Shaping a nanobody against Vibrio TolA

How do you cover exposed hydrophobic side chains when charged and polar groups sit right among them? Burying the former is favorable, but the latter need new partners once they lose their water. That was the problem posed by a mostly helical site on TolA, a cell envelope integrity protein from Vibrio.

The target sequence: MLRWMLAISILCTWVVHANEPMAEQQKEQKQAIERTLSPMELTFEAQRWGAIYTQLISQNLPDQSEYKGEVCRVNIRLHPSGSVRRVANLPPPPNKKSTNQELLCNDVFLTVYRLKRFPMPKQANLKEKLQNINLTVTP

The starting nanobody: QWQLVESGGGLVQAGGSLRLSCTASGFTLSDYITGWYRQTAGNEREWVAFIYEGGITNYADSVKGRFTISRDNAKNTVYLQMNSLKPEDTAVYYCAARKFGRRSQSWGQGTPVTVSS

Here is the predicted structure of the unmutated complex.
Amino acid sequence: MLRWMLAISILCTWVVHANEPMAEQQKEQKQAIERTLSPMELTFEAQRWGAIYTQLISQNLPDQSEYKGEVCRVNIRLHPSGSVRRVANLPPPPNKKSTNQELLCNDVFLTVYRLKRFPMPKQANLKEKLQNINLTVTP
Amino acid sequence: QWQLVESGGGLVQAGGSLRLSCTASGFTLSDYITGWYRQTAGNEREWVAFIYEGGITNYADSVKGRFTISRDNAKNTVYLQMNSLKPEDTAVYYCAARKFGRRSQSWGQGTPVTVSS
Repeated sequence: MLRWMLAISILCTWVVHANEPMAEQQKEQKQAIERTLSPMELTFEAQRWGAIYTQLISQNLPDQSEYKGEVCRVNIRLHPSGSVRRVANLPPPPNKKSTNQELLCNDVFLTVYRLKRFPMPKQANLKEKLQNINLTVTP
Repeated sequence: QWQLVESGGGLVQAGGSLRLSCTASGFTLSDYITGWYRQTAGNEREWVAFIYEGGITNYADSVKGRFTISRDNAKNTVYLQMNSLKPEDTAVYYCAARKFGRRSQSWGQGTPVTVSS
């Protein structure tokens, strides 16, 4: 009974604060999003955003079924807005170079330029890290 | 008949320059990813450079800063300017054209380039 009554009291307090300070809670959530990430948070978020970028590239590649098993590594440089500044294909691993791998990489290169803009997060240090990112694209 | 015809190959000493040309007939080069490949005996053809719509270009790392690809749409011709040539640039050079996202390419006959030390 006592633990339940305390839980109800806490919920009622939160409901009252939530209604009146809703803009303040939204401001705190916005500030948390814009806050500088710790090194560990930065690593995890950069990997998540890298996967978002790889998926965006893959979704905009033409049908690449004939390239199954090929791998393209690419460096992408972005402006703070997310606009594409530069693309460079990275060397494949040893013994992985082939005509099909080169054709895939040329299509990836062109896909990045055709996309023109990548989405960007609000957090300043994550945004900075994503401005120079290496991706691995598999069809 | 769709054709790609290369020209401009030959023998040159190391440090020298050559300009290769690739002229298309039967189709418009600017609608394609057009590029150069090279092949040495016993190896697969290696991509060298491409040019695409809007003048977008890319180069293999081994030739960056030494080779320049360009296109003259009025002549339906793509050029490869090869400067600071090295003996390892010795190969048969092929022009090729393909649609974005397609593996199938139209090929020229090849033009041999020999760079002597």

All structures and binding outcomes here were computed, with nothing measured. Numbering runs sequentially along each chain rather than by an antibody scheme, and every change was made in the binder.

In the starting model, the nanobody's CDR2 loop lay against target F109, L110 and Y113, while CDR3 covered target L103 and formed salt bridges with target D107 and E66. Framework residues added contacts of their own. Each trial began from the current lead, meaning the best design up to that point.

1. We began with I to V at position 56, N to H at position 58 and R to H at position 102. Once these were in the sequence, predicted affinity was lower. The shorter V56 kept target Y113 but lost target L110, and binder F50 came off target F109. Lost packing may have outweighed a new hydrogen bond from H58 to target N106. The starting design stayed.

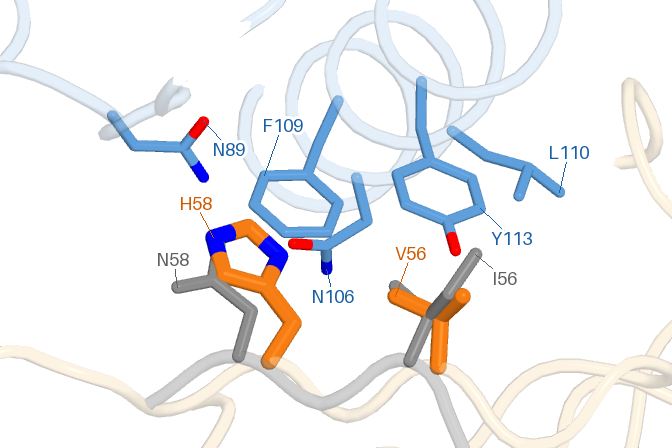
N to H at position 58 and I to V at position 56, old side chains gray and new ones orange, with target N89, N106, F109, L110 and Y113 in blue. Each close-up shows one of several predicted models, with close polar atoms joined by dashes; a bond that most other predictions lack is treated as absent in the text.

2. The short version for R to P at position 102: likely worse binding. Position 102 only grazed the target, but its neighbor R103 lost a salt bridge to target E66 and packing against target L103. Proline restricts the backbone, so it probably disturbed the loop.

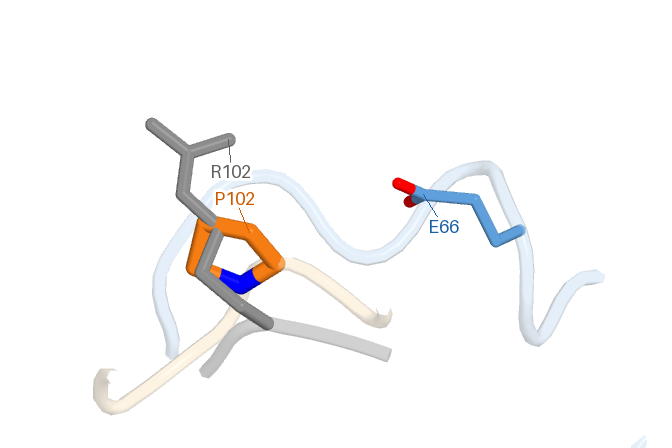
R to P at position 102, near target E66.

3. What T to I at position 28 did to predicted binding was leave it about as it was. Neither side chain at this CDR1 position made lasting contact with the target, and the change was not kept.

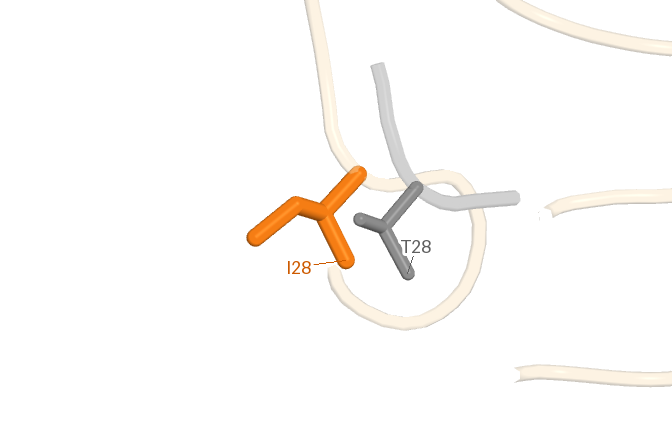
T to I at position 28, with no target residue close enough to draw.

4. This trial combined K to R at position 99, R to V at position 103 and Q to L at position 105. According to the prediction, the variant bound better than the current lead, and it took over. V103 gave up arginine's polar bonds but still rested against target E66, Y67 and L103. Binder L105 now packed against that same leucine, while position 99 stayed out of contact. In CDR2, Y52 gained hydrogen bonds to target N106 as F50 lost some packing. Better hydrophobic cover of target L103 was a plausible reason, though no change was isolated.

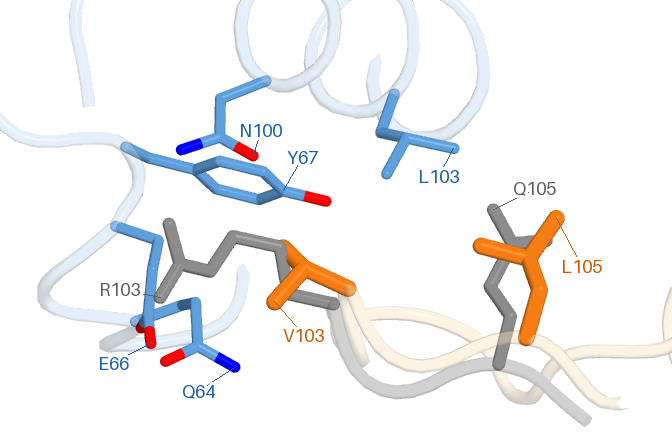
R to V at position 103 and Q to L at position 105, with target E66, Y67 and L103.

5. Next came I to L at position 33, F to R at position 50 and Y to N at position 52. In modelled binding, these made the nanobody far inferior to the current lead. No reliable complex emerged. F50 and Y52 had together covered target N106, F109 and L110, so replacing both rings with polar groups presumably removed an important surface.

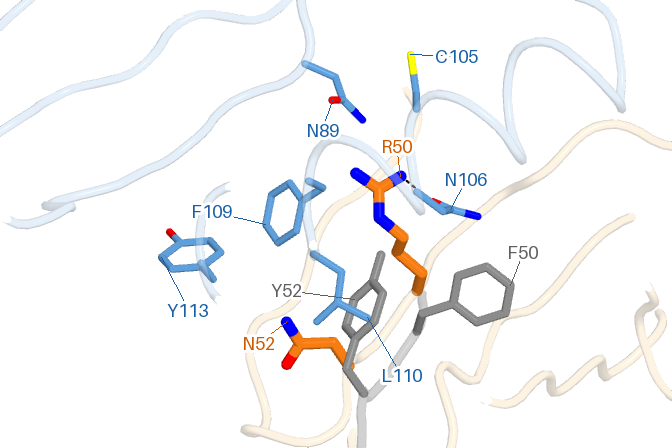
Y to N at position 52 and F to R at position 50, with target N106, F109 and L110.

6. Once E to M at position 53 was in the sequence, computed affinity fell. This CDR2 glutamate had formed a salt bridge with target R114, whereas methionine only brushed that arginine and target L110. The charge pair seemed to be worth more than a hydrophobic side chain here.

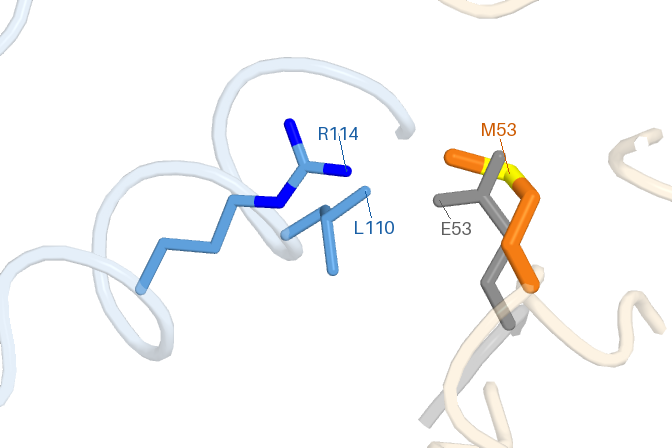
E to M at position 53, with target L110 and R114.

7. The short version for F to R at position 50, R to W at position 98 and V to I at position 103: likely much worse binding. The binder could not be placed with confidence. R98 had paired with target D107 and hydrogen-bonded to target Y67, and tryptophan could not supply its charge. But R50 had also featured in trial 5, so the cause remained open.

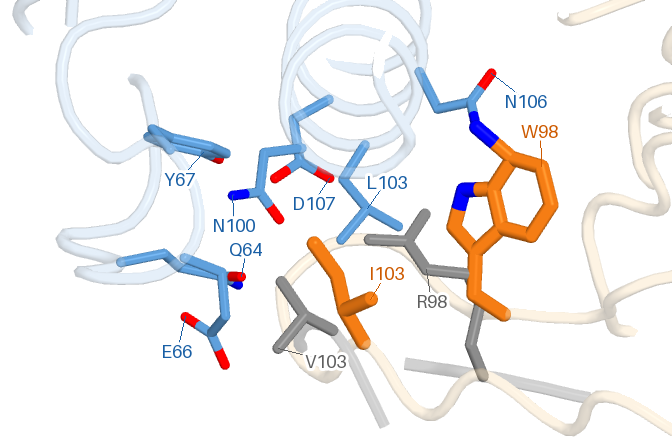
V to I at position 103 and R to W at position 98, with target Y67, L103 and D107.

8. What Y to F at position 52 did to predicted binding was strengthen it, and the change was carried forward. Removing the hydroxyl removed the hydrogen bonds to target N106, yet the ring now packed against that residue as well as target F109 and L110. Why would that help? Perhaps those bonds had never repaid the cost of taking the hydroxyl out of water.

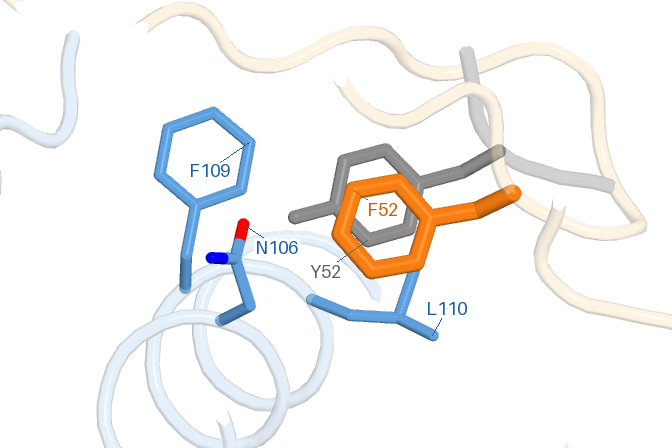
Y to F at position 52, with target N106, F109 and L110.

9. Then came L to F at position 29, G to D at position 55 and S to D at position 104. The prediction had this variant binding better than the current lead, so all three stayed. None held a steady contact with the target, before or after. Elsewhere, binder E53 gained packing against target L110, and binder V103 traded target N100 for Q64. The effect may have come through loop shape, but the contacts did not settle it.

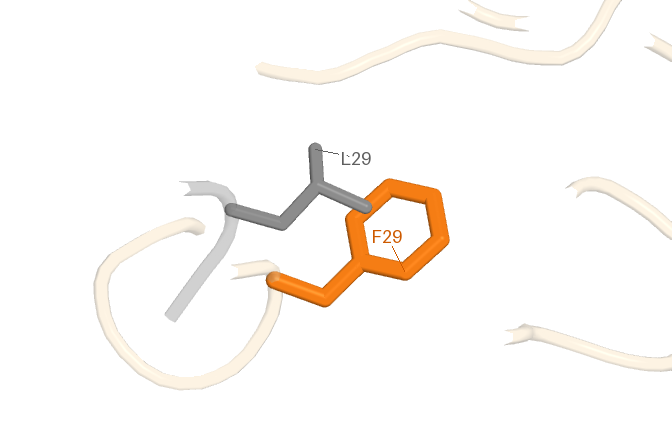
L to F at position 29, with no target residue near enough to show.

10. In terms of expected binding, V to H at position 103 made the nanobody far inferior to the current lead. Histidine actually added hydrogen bonds to target E66 and N100. However, it lost target Q64, and binder R98 switched its hydrogen bond from target Y67 to the backbone of target L103. A larger, polar side chain apparently fitted this spot poorly.

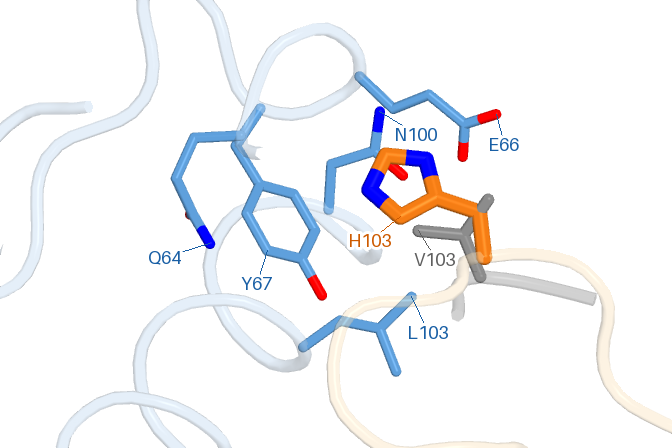
V to H at position 103, with target Q64, E66, Y67, N100 and L103.

11. With F to V at position 52, T to N at position 57 and V to I at position 103 in the sequence, predicted affinity was much lower. V52 reached only target L110, letting go of N106 and F109. Position 57 stayed peripheral, and I103 exchanged target Q64 for N100. Losing the ring was a likely contributor, although it was not tested alone.

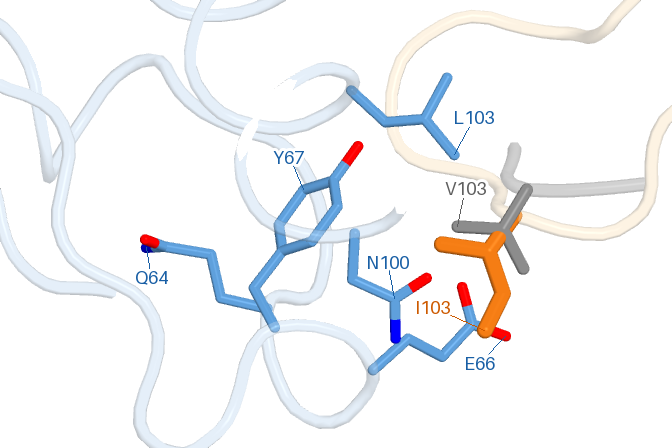
V to I at position 103, with target Q64, E66, Y67, N100 and L103.

12. The short version for R to H at position 102: likely no real change in binding, so the current lead stood. Both side chains merely skimmed target Q64, Y67 and L103. This suggested that the loss in trial 1, on an earlier design, had come from its CDR2 changes.

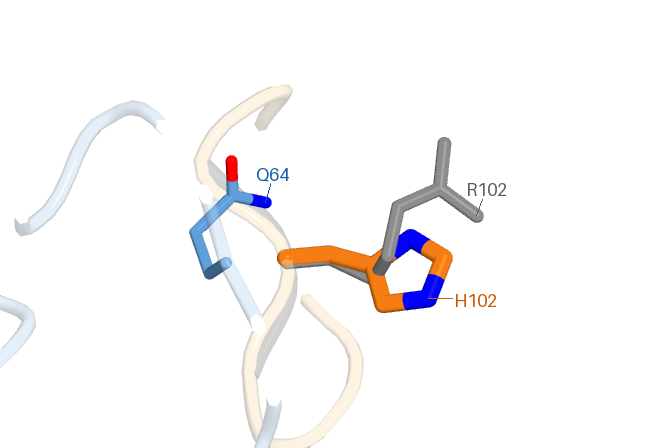
R to H at position 102, near target Q64.

13. This trial made N to T at position 58, R to K at position 99 and V to R at position 103. What they did to modelled binding was weaken it greatly. T58 still touched target F109 but lacked asparagine's hydrogen bonds to target N89 and N106. R103 regained its salt bridge to target E66, yet binder R98 again lost its bond to target Y67. Either loss could have mattered.

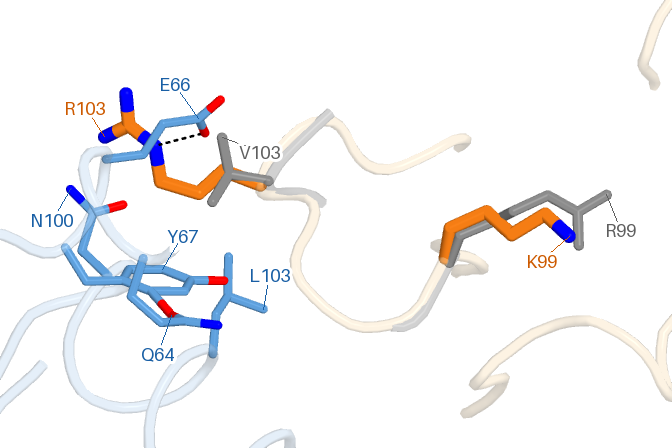
V to R at position 103 and R to K at position 99, with target E66, Y67 and N100.

14. The next variant carried R to F at position 98, G to P at position 101 and V to D at position 103. According to the prediction, it bound far worse than the current lead. With no trustworthy pose, we had only chemistry to go on. F98 could not form the salt bridge to target D107. Proline lacked a backbone NH where G101 had bonded through its backbone to target Q64 and D107, and D103 would have brought negative charge near target E66.

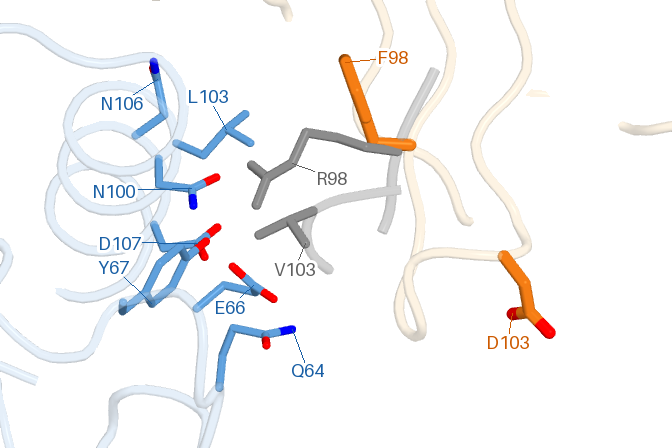
R to F at position 98 and V to D at position 103, laid onto the earlier design's pose, with target E66, Y67 and D107.

15. For binding the target, F to I at position 100 was predicted to make the nanobody far inferior to the current lead. Isoleucine kept target P62, D107 and L110 but did not reach target R114, and binder G101 and V103 both lost contact with target Q64. Hydrophobicity alone seemed insufficient without the ring's breadth.

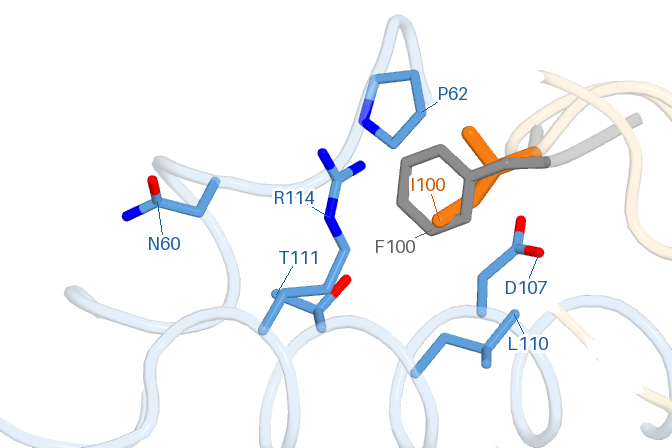
F to I at position 100, with target P62, D107, L110 and R114.

16. Once N to F at position 58, F to D at position 100 and L to W at position 105 were in, computed affinity was far lower. The binder shifted on the target. D100 formed a salt bridge with target R114 but lost the ring's packing, F58 lost asparagine's hydrogen bonds, and W105 left target L103 for P94 and L110. Several anchors had probably been disturbed at once.

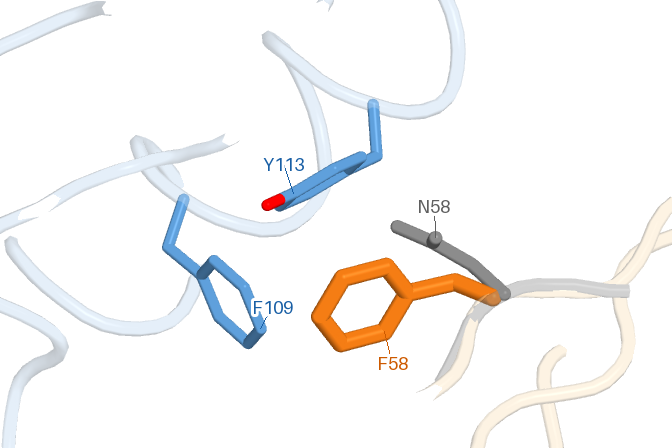
N to F at position 58, with the old binder laid onto the new pose, near target F109 and Y113.

17. The short version for I to L at position 33, T to W at position 57 and R to L at position 102: likely much worse binding. L33 moved against target L110, while the other two stayed marginal. Binder F52 lost target N106 and F109, so L33 may have crowded the ring, though the three effects could not be separated.

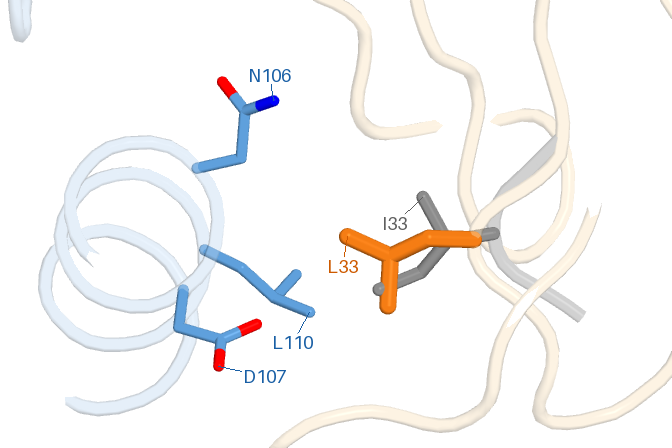
I to L at position 33, with target N106, D107 and L110.

18. This trial joined F to L at position 52, N to T at position 58 and V to R at position 103. In the prediction, the variant bound far worse than the current lead. L52 lost target F109 and L110, T58 lost the bond to target N89, and binder R98 lost its bond to target Y67. The salt bridge from R103 to target E66 apparently could not compensate.

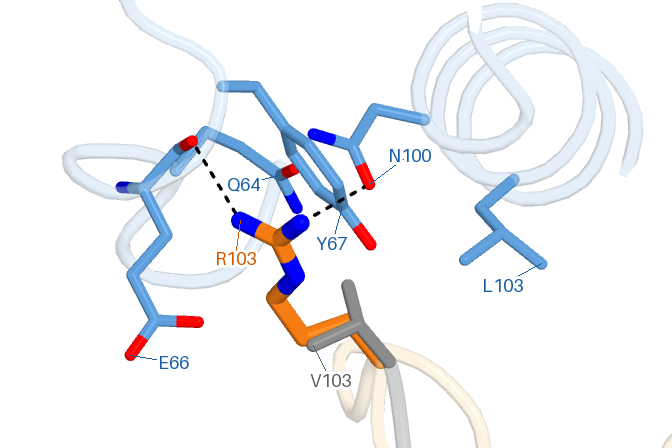
V to R at position 103, with target E66, Y67 and L103.

The best design overall was the one from trial 9, which also carried the changes from trials 4 and 8. It had a confidently modelled interface and was predicted to bind far better than the start.

Its sequence: QWQLVESGGGLVQAGGSLRLSCTASGFTFSDYITGWYRQTAGNEREWVAFIFEGDITNYADSVKGRFTISRDNAKNTVYLQMNSLKPEDTAVYYCAARRFGRVDLSWGQGTPVTVSS

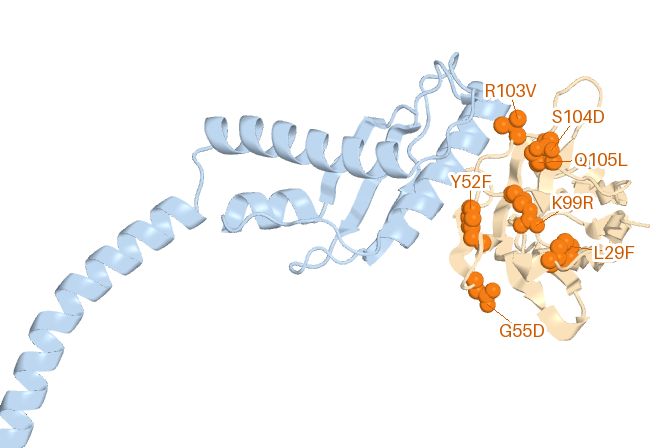
The final complex, with the target pale blue, the binder pale orange and side chains that differ from the start as orange spheres.

So what did this target want? In CDR2, the predictions favored phenylalanines at positions 50 and 52 and isoleucine at 56, together covering target L103, N106, F109, L110 and Y113. They also favored specific polar partners: binder E53 for target R114, and binder N58 for target N89 and N106. In CDR3, they favored R98 and the G101 backbone against target D107, a broad ring at 100, and compact V103 with L105 over target L103. Single changes supported the choices at 52, 53, 100 and 103, while the rest relied on contacts and combined trials.

The predictions argued against proline at binder position 102, a hydroxyl on the ring at 52, swapping interface rings for smaller or polar side chains, and bulky polar residues at 103, even when these offered an extra hydrogen bond or salt bridge.